# Recognition of an mRNA interferase by a helical minibinder

A methionine near the C-terminus of the target, an mRNA interferase from Streptosporangiaceae, marked the binding site. Its flexible, nonpolar side chain met the second helix of a 64-residue minibinder.

Target sequence: MRIVHGDVWLTDFGQPLGREQGGLRPIVILSGPALNDVPAGLVLAAPVTTTDRGWPSHVEIGPEAGLDKPSWAMVEQFRSLSVRRLRHRIGSVDEQALARMGGALRHLMRP

Starting binder sequence: MSAVERVSKAALKEPDDPFILAQLFALAKQSEENYEEIKKLLKQAKNKEVGKELLEAVENFLAQ

A model of the two together, with the target as the first chain:
Amino acid sequence: MRIVHGDVWLTDFGQPLGREQGGLRPIVILSGPALNDVPAGLVLAAPVTTTDRGWPSHVEIGPEAGLDKPSWAMVEQFRSLSVRRLRHRIGSVDEQALARMGGALRHLMRP
Amino acid sequence: MSAVERVSKAALKEPDDPFILAQLFALAKQSEENYEEIKKLLKQAKNKEVGKELLEAVENFLAQ
């Protein structure tokens, strides 16, 4: 299984404290080769929502990424997760969306 | 090589890459064991200034 920076995957995005129901959700792979190519079985990802909250850390993606509705990667909710949760590759985000996600990360990680 | 070692090495090589930094920060937040290993690796870096700056960034992130 090859996992690539900017991929969109349908995944069983965990619910450790049980507030959301189970089910498959899209995520965007934020990690690159440093993590993705390690046999540790771990990636960094941002969950995707169809709810437009207008937050600066939410990056719009859509049909170009393989999604059937306008959607937003919630970059502020980035987290590590096991590759065992990944089910199917849907597509990948374009370079502009990735650049915006990098910008959102940079903003979130500045003091 | 562990994930922590690979990501720490990548961050030392490209300290301005936000995706690499996010990987480093997420690993540090994941467990105290990961944080301690990251701290050790960054303190042992050849480029002491970059190692110090990255460790400060990690600690600032964890303090949020």
């Amino acid at each position: 299984m090859r996992i690539v920076h900017g991929d969109v995957w349908l995944t069983d995005f965990g619910q450790p404290l049980g507030r959301e129901q189970g089910g498959l959700r899209p995520i965007v792979i934020l990690s690159g080769p440093a993590l993705n190519d390690v046999p540790a079985g771990l990636v960094l990802a941002a969950p995707v929502t169809t709810t437009d909250r207008g937050w600066p850390s939410h990056v719009e993606i859509g049909p170009e990424a393989g999604l059937d509705k306008p959607s937003w990667a919630m970059v502020e909710q980035f987290r590590s997760l096991s590759v065992r949760r990944l089910r199917h590759r849907i597509g990948s985000v374009d370079e502009q969306a990735l650049a915006r996600m990098g910008g959102a990360l940079r903003h979130l990680m500045r003091p | 090589m562990s994930a922590v070692e690979r990501v720490s090495k990548a961050a030392l090589k490209e300290p301005d890459d936000p995706f690499i930094l996010a990987q480093l920060f997420a690993l540090a937040k994941q467990s105290e064991e990961n944080y301690e290993e990251i701290k050790k690796l960054l303190k042992q870096a050849k480029n002491k200034e970059v190692g110090k700056e990255l460790l400060e960034a990690v600690e600032n992130f964890l303090a949020q």

All structures and binding outcomes described here were predicted by computation, and none was measured.

That methionine, target M109, initially touched binder L21, A22 and F25. Binder F19 and Q23 met other parts of the site, while the binder's first helix lay against target A34, L35 and V38. Each trial altered the incumbent, the best binder so far, and was compared with it.

## 1. A3->L

The A3->L substitution ranked far lower than the starting design and was not kept. Alanine, in the binder's first helix, had only grazed target L35, V38 and A40, and the leucine variant could not be placed reliably. The gap there may have been too narrow for a larger side chain.

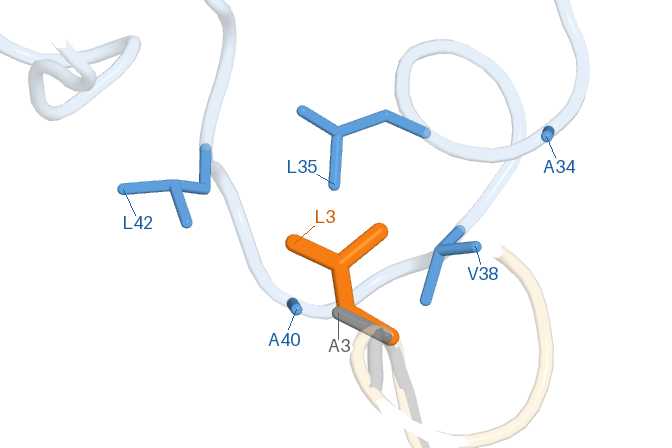
A3->L laid onto the earlier pose, with the old side chain gray, the new one orange, and target A34, L35, V38, A40 and L42 blue. Throughout, dashed lines are the polar contacts of just the one model drawn; the discussion ignores those that don't recur across predictions.

## 2. Q23->R

With Q23->R, the design was far less likely to bind, by the model, and the incumbent stood. Glutamine in the second helix had rested against target S31, L35 and L44, whereas arginine gave no dependable pose. Its length and charge probably suited this partly nonpolar surface poorly.

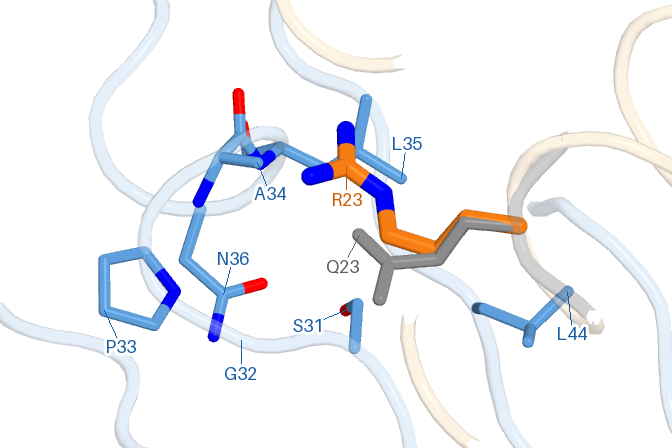
Q23->R laid onto the earlier pose, near target S31 through N36 and L44.

## 3. R6->A and D16->E

Together, R6->A and D16->E ranked higher, and both were carried forward. Arginine in the first helix had hydrogen-bonded to the backbone of target P33 and A34 and lain against A34 and V38. Alanine only brushed the latter pair, and binder V7 lost contact with target A34. At loop position 16, either acid scarcely reached target R106. These contacts did not explain the gain, and neither substitution could be credited alone.

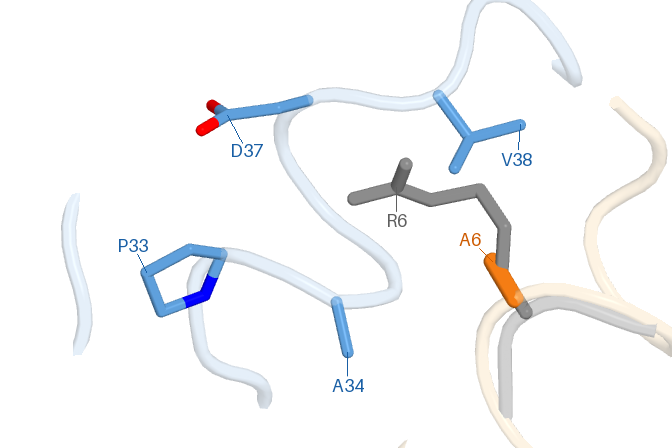
R6->A beside target P33, A34, D37 and V38.

## 4. A6->S

A6->S ranked higher and gave a new incumbent. Where alanine had made only glancing contact, serine hydrogen-bonded to the backbone of target A34. Binder V7 regained target A34 and binder E16 formed a backbone hydrogen bond with target R106, although binder A22 lost target M109. The small hydroxyl plausibly secured the first helix without crowding it.

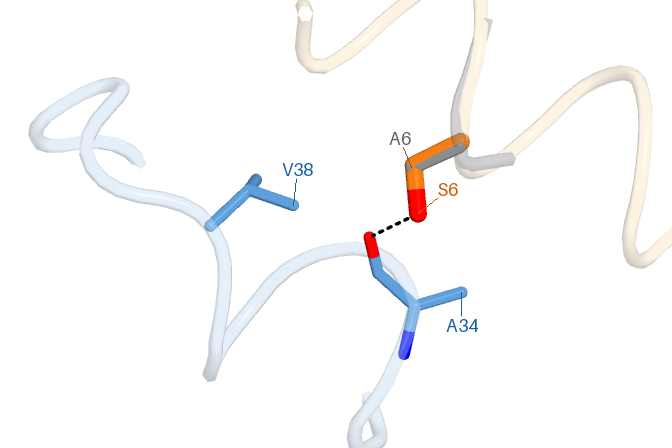
A6->S beside target A34 and V38.

## 5. F25->D

The F25->D variant ranked far lower and was set aside. Phenylalanine in the second helix had leaned on target M109, but with aspartate no reliable complex emerged. A carboxylate is costly to strip of water, and the methionine probably offered little in return.

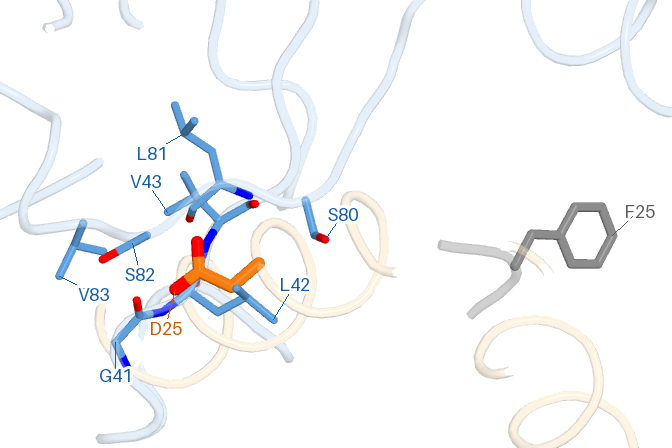
F25->D laid onto the earlier pose, with target G41 through V43 and S80 through V83.

## 6. A3->G

A3->G left the ranking about the same, so alanine stayed. Glycine skimmed target L35, V38 and A40 just as alanine had, and binder S6 gained contact with target V38. The alanine methyl group apparently contributed little.

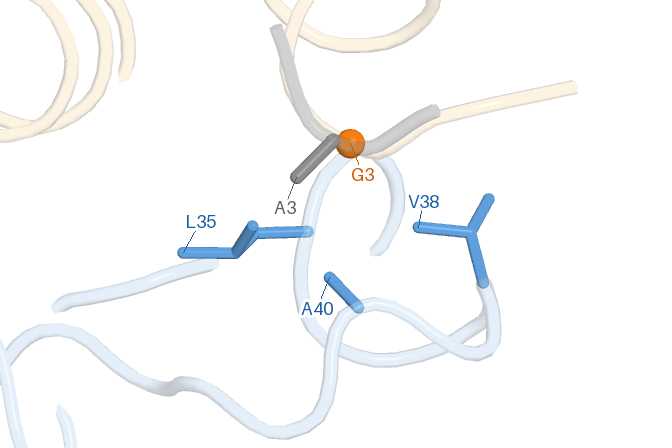
A3->G near target L35, V38 and A40.

## 7. F19->I and A26->M

Pairing F19->I with A26->M made binding less likely, by the model, and neither was kept. Phenylalanine had occupied a pocket formed by target H5, L30, L98, M101, G102 and L105, while isoleucine reached only H5 and S31. Farther along the second helix, methionine settled against target L44 and F78, which alanine had hardly touched.

Among other adjustments, binder Q23 gained a hydrogen bond to the backbone of target G32, and binder A22 traded target F78 for M109. Vacating the pocket may have outweighed the new contacts, though the trial did not separate the substitutions.

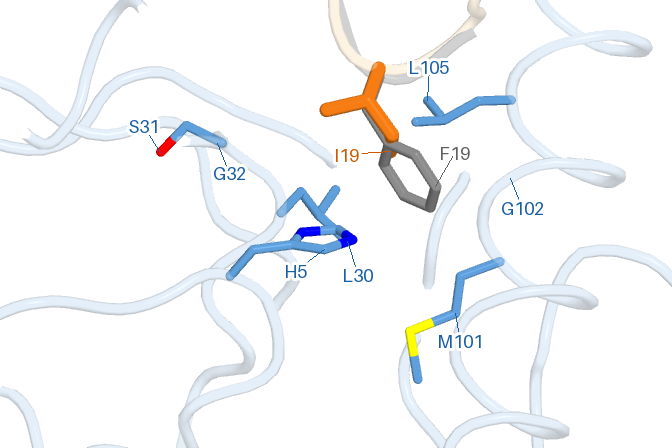
F19->I with target H5, L30, S31, G32, M101, G102 and L105.

## 8. L21->W

L21->W ranked lower, leaving the incumbent in place. Leucine in the second helix had contacted target M109, and tryptophan kept that contact while adding target R106. The contacts did not account for the decline, although the bulky indole may have fitted awkwardly.

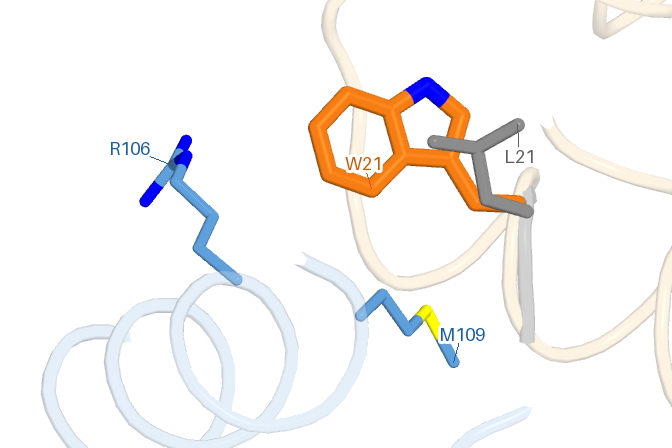
L21->W beside target R106 and M109.

## 9. F19->H

By the model, F19->H was far less likely to bind, and phenylalanine was retained. Histidine still touched target H5, G102 and L105 and hydrogen-bonded to the backbone of L30, but gave up packing against L30, L98 and M101. The bond apparently could not compensate for a smaller, more polar ring in a largely hydrophobic pocket.

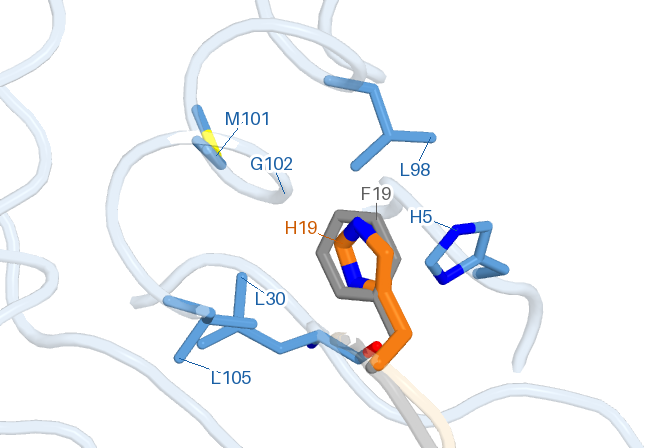
F19->H among target H5, L30, L98, M101, G102 and L105.

## 10. Q23->V

The Q23->V substitution ranked far lower and was dropped. Glutamine's fit against target S31, L35 and L44 gave way to an uncertain pose. Since both short, nonpolar valine and long, charged arginine fared badly, the site seemed to favor glutamine's combination of reach and neutral polarity.

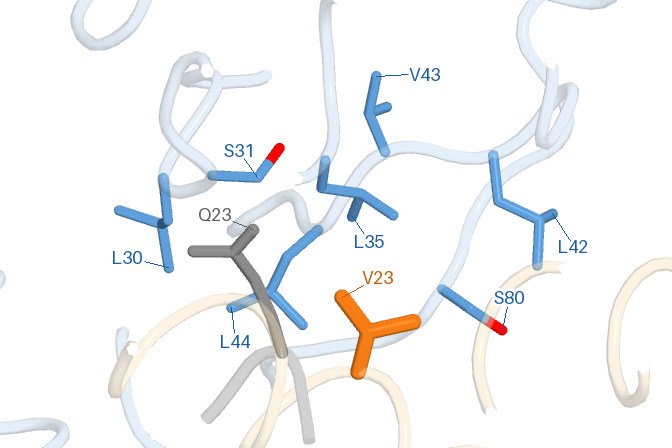
Q23->V with target L30, S31, L35, L42, V43, L44 and S80.

## 11. F25->I

With F25->I, the design ranked higher and became the incumbent. Isoleucine kept phenylalanine's contact with target M109 and added target F78. Binder A22 regained target M109, and F61, in the binder's fourth helix, gained target L108 and M109, while the backbone hydrogen bond between binder E16 and target R106 disappeared. Unlike aspartate, isoleucine preserved the nonpolar character of the position, and its compactness may have let neighboring residues sit closer.

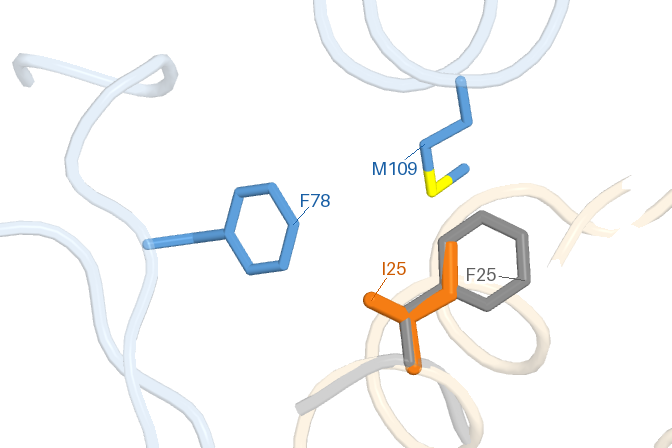
F25->I beside target F78 and M109.

## 12. P18->L and F19->I

The combination of P18->L and F19->I ranked far lower and was not adopted. Proline, early in the second helix, had lain against target G102, L105 and R106, whereas leucine met R106 and M109. Isoleucine left the phenylalanine pocket for target S31 and L44.

The binder shifted. Its second helix made new contacts with target L44, F78 and S80, but its S6 lost the hydrogen bond to target A34, and its V7 parted from target A34 and L35. How much each substitution contributed remained unresolved.

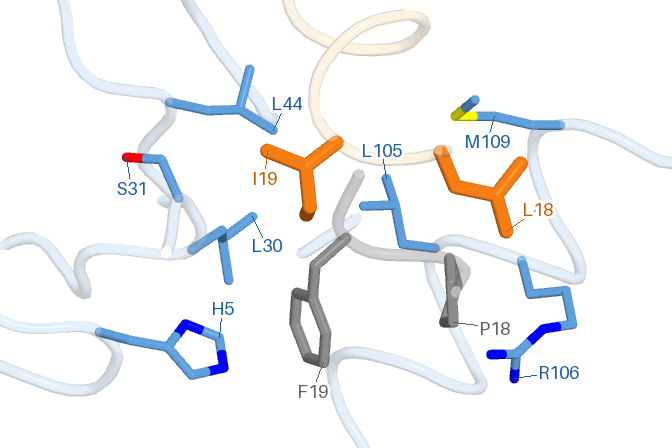
P18->L and F19->I with target H5, L30, S31, L44, L105, R106 and M109.

## 13. F19->Q

F19->Q made binding far less likely, by the model, so the incumbent held. Of the target pocket that phenylalanine had filled, glutamine touched only H5 and L105. Together with the histidine and isoleucine variants, this suggested a need for a broad, nonpolar ring.

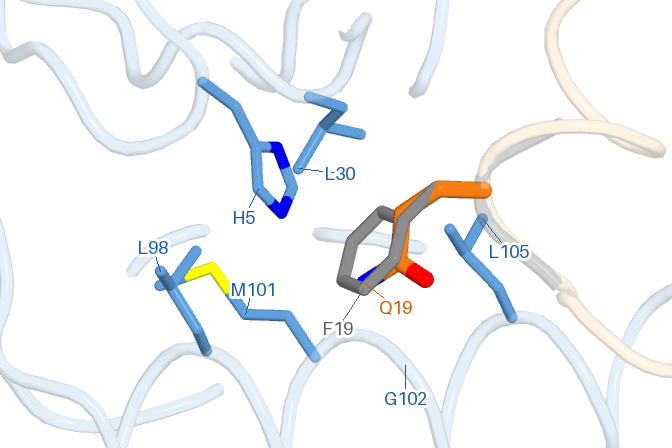
F19->Q among target H5, L30, L98, M101, G102 and L105.

## 14. A3->S

The A3->S variant ranked about level with the incumbent and was not carried forward. Serine, like alanine, made only faint contact with target L35, V38 and A40. With glycine also tolerated and leucine disfavored, size appeared to matter more here than polarity.

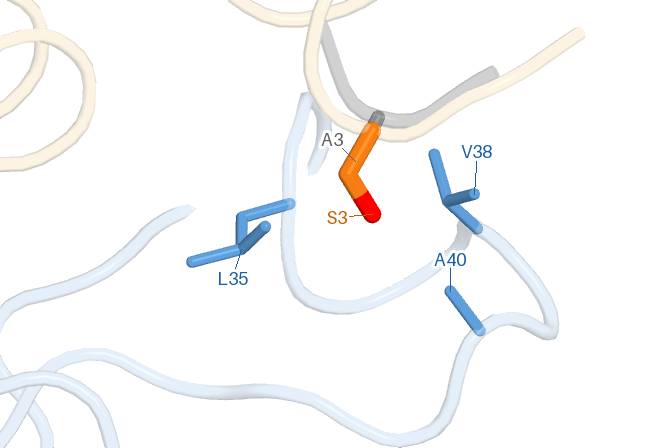
A3->S near target L35, V38 and A40.

## 15. Q30->M

Q30->M made no clear difference to the ranking, and glutamine remained. In the second helix it had just reached target L42 and S80, whereas methionine packed against L42. This extra nonpolar contact may have been too peripheral to matter.

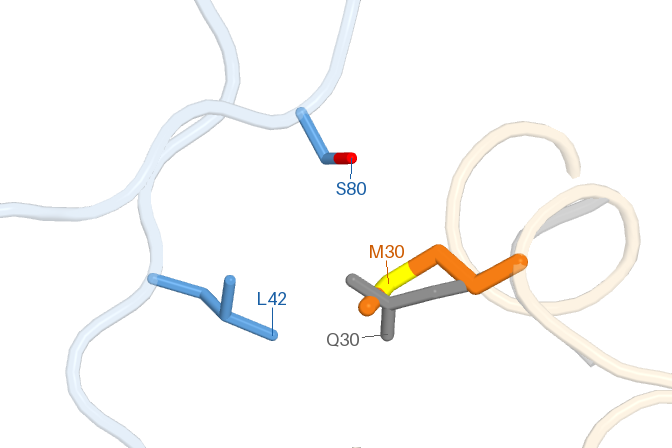
Q30->M beside target L42 and S80.

## 16. S6->V

After S6->V the design ranked lower, and serine was kept. Valine rested on target V38 but lacked serine's hydrogen bond to the backbone of target A34, and binder V7 also lost contact with that alanine. A branched, nonpolar side chain seemed a poor exchange for the small hydrogen-bond donor.

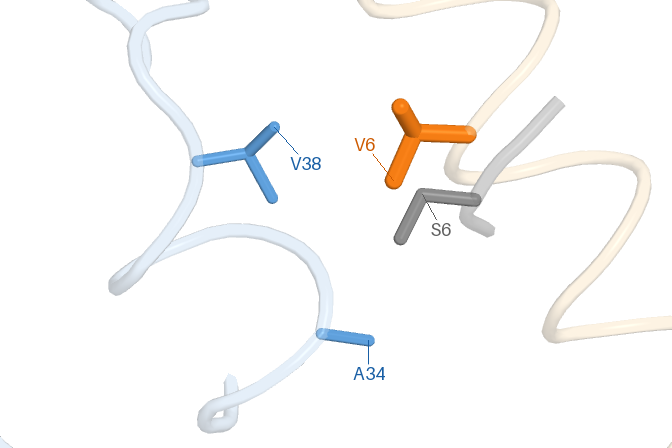
S6->V beside target A34 and V38.

## 17. E16->G

E16->G ranked about the same as the incumbent, which stayed in place. Glutamate and glycine alike lay at the limit of contact with target R106. Despite that nearby positive charge, the acidic side chain in this binder loop appeared to add little.

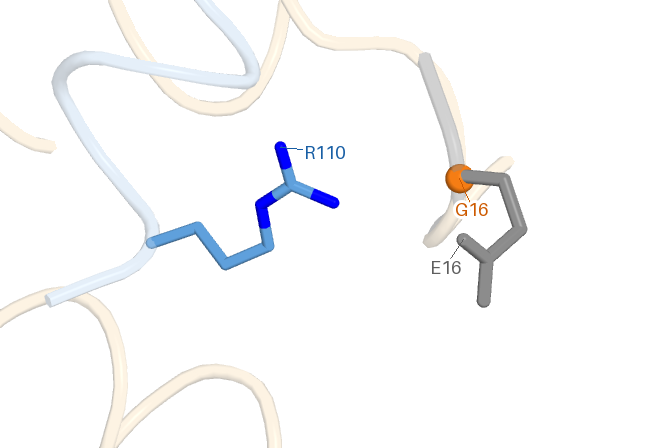
E16->G with target R110.

## The resulting design

The best design overall came from trial 11 and differed from the start by R6->S, D16->E and F25->I. It ranked far higher than the starting binder, and its interface was predicted with confidence.

Final binder sequence: MSAVESVSKAALKEPEDPFILAQLIALAKQSEENYEEIKKLLKQAKNKEVGKELLEAVENFLAQ

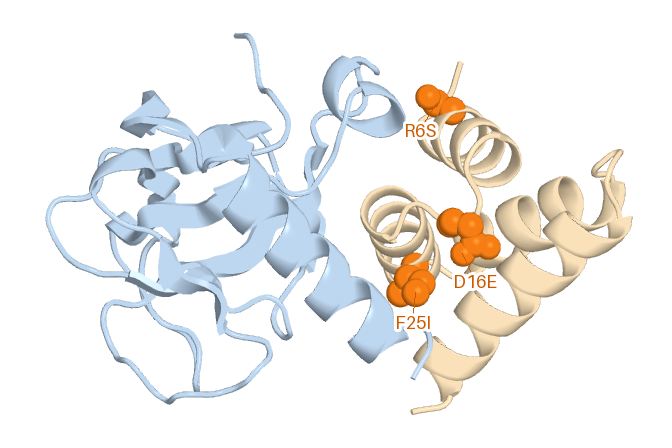
The whole final complex, with the target pale blue, the binder pale orange and the side chains that differ from the start as orange spheres.

## What the target wanted from a binder

The predictions favored an interface carried mainly by the binder's second helix. Phenylalanine was preferred at position 19, in the pocket lined by target H5, L30, L98, M101, G102 and L105, and glutamine at position 23, against target S31, L35 and L44. Around target M109, they favored the moderately sized nonpolar side chains of binder L21 and I25. Binder V7, P18, A22 and F61 supplied further packing, though none was varied alone.

On the first helix, the predictions favored a small residue at position 3 and a small hydrogen-bond donor, serine, at position 6. Binder positions 16 and 30 tolerated the substitutions tried.

The changes to avoid, by the model, were smaller or more polar residues at binder position 19, arginine or valine at 23, an acid at 25, added bulk at 3 or 21, and valine at 6. Matching each side chain's size and polarity to its surroundings appeared to matter more than simply adding contacts.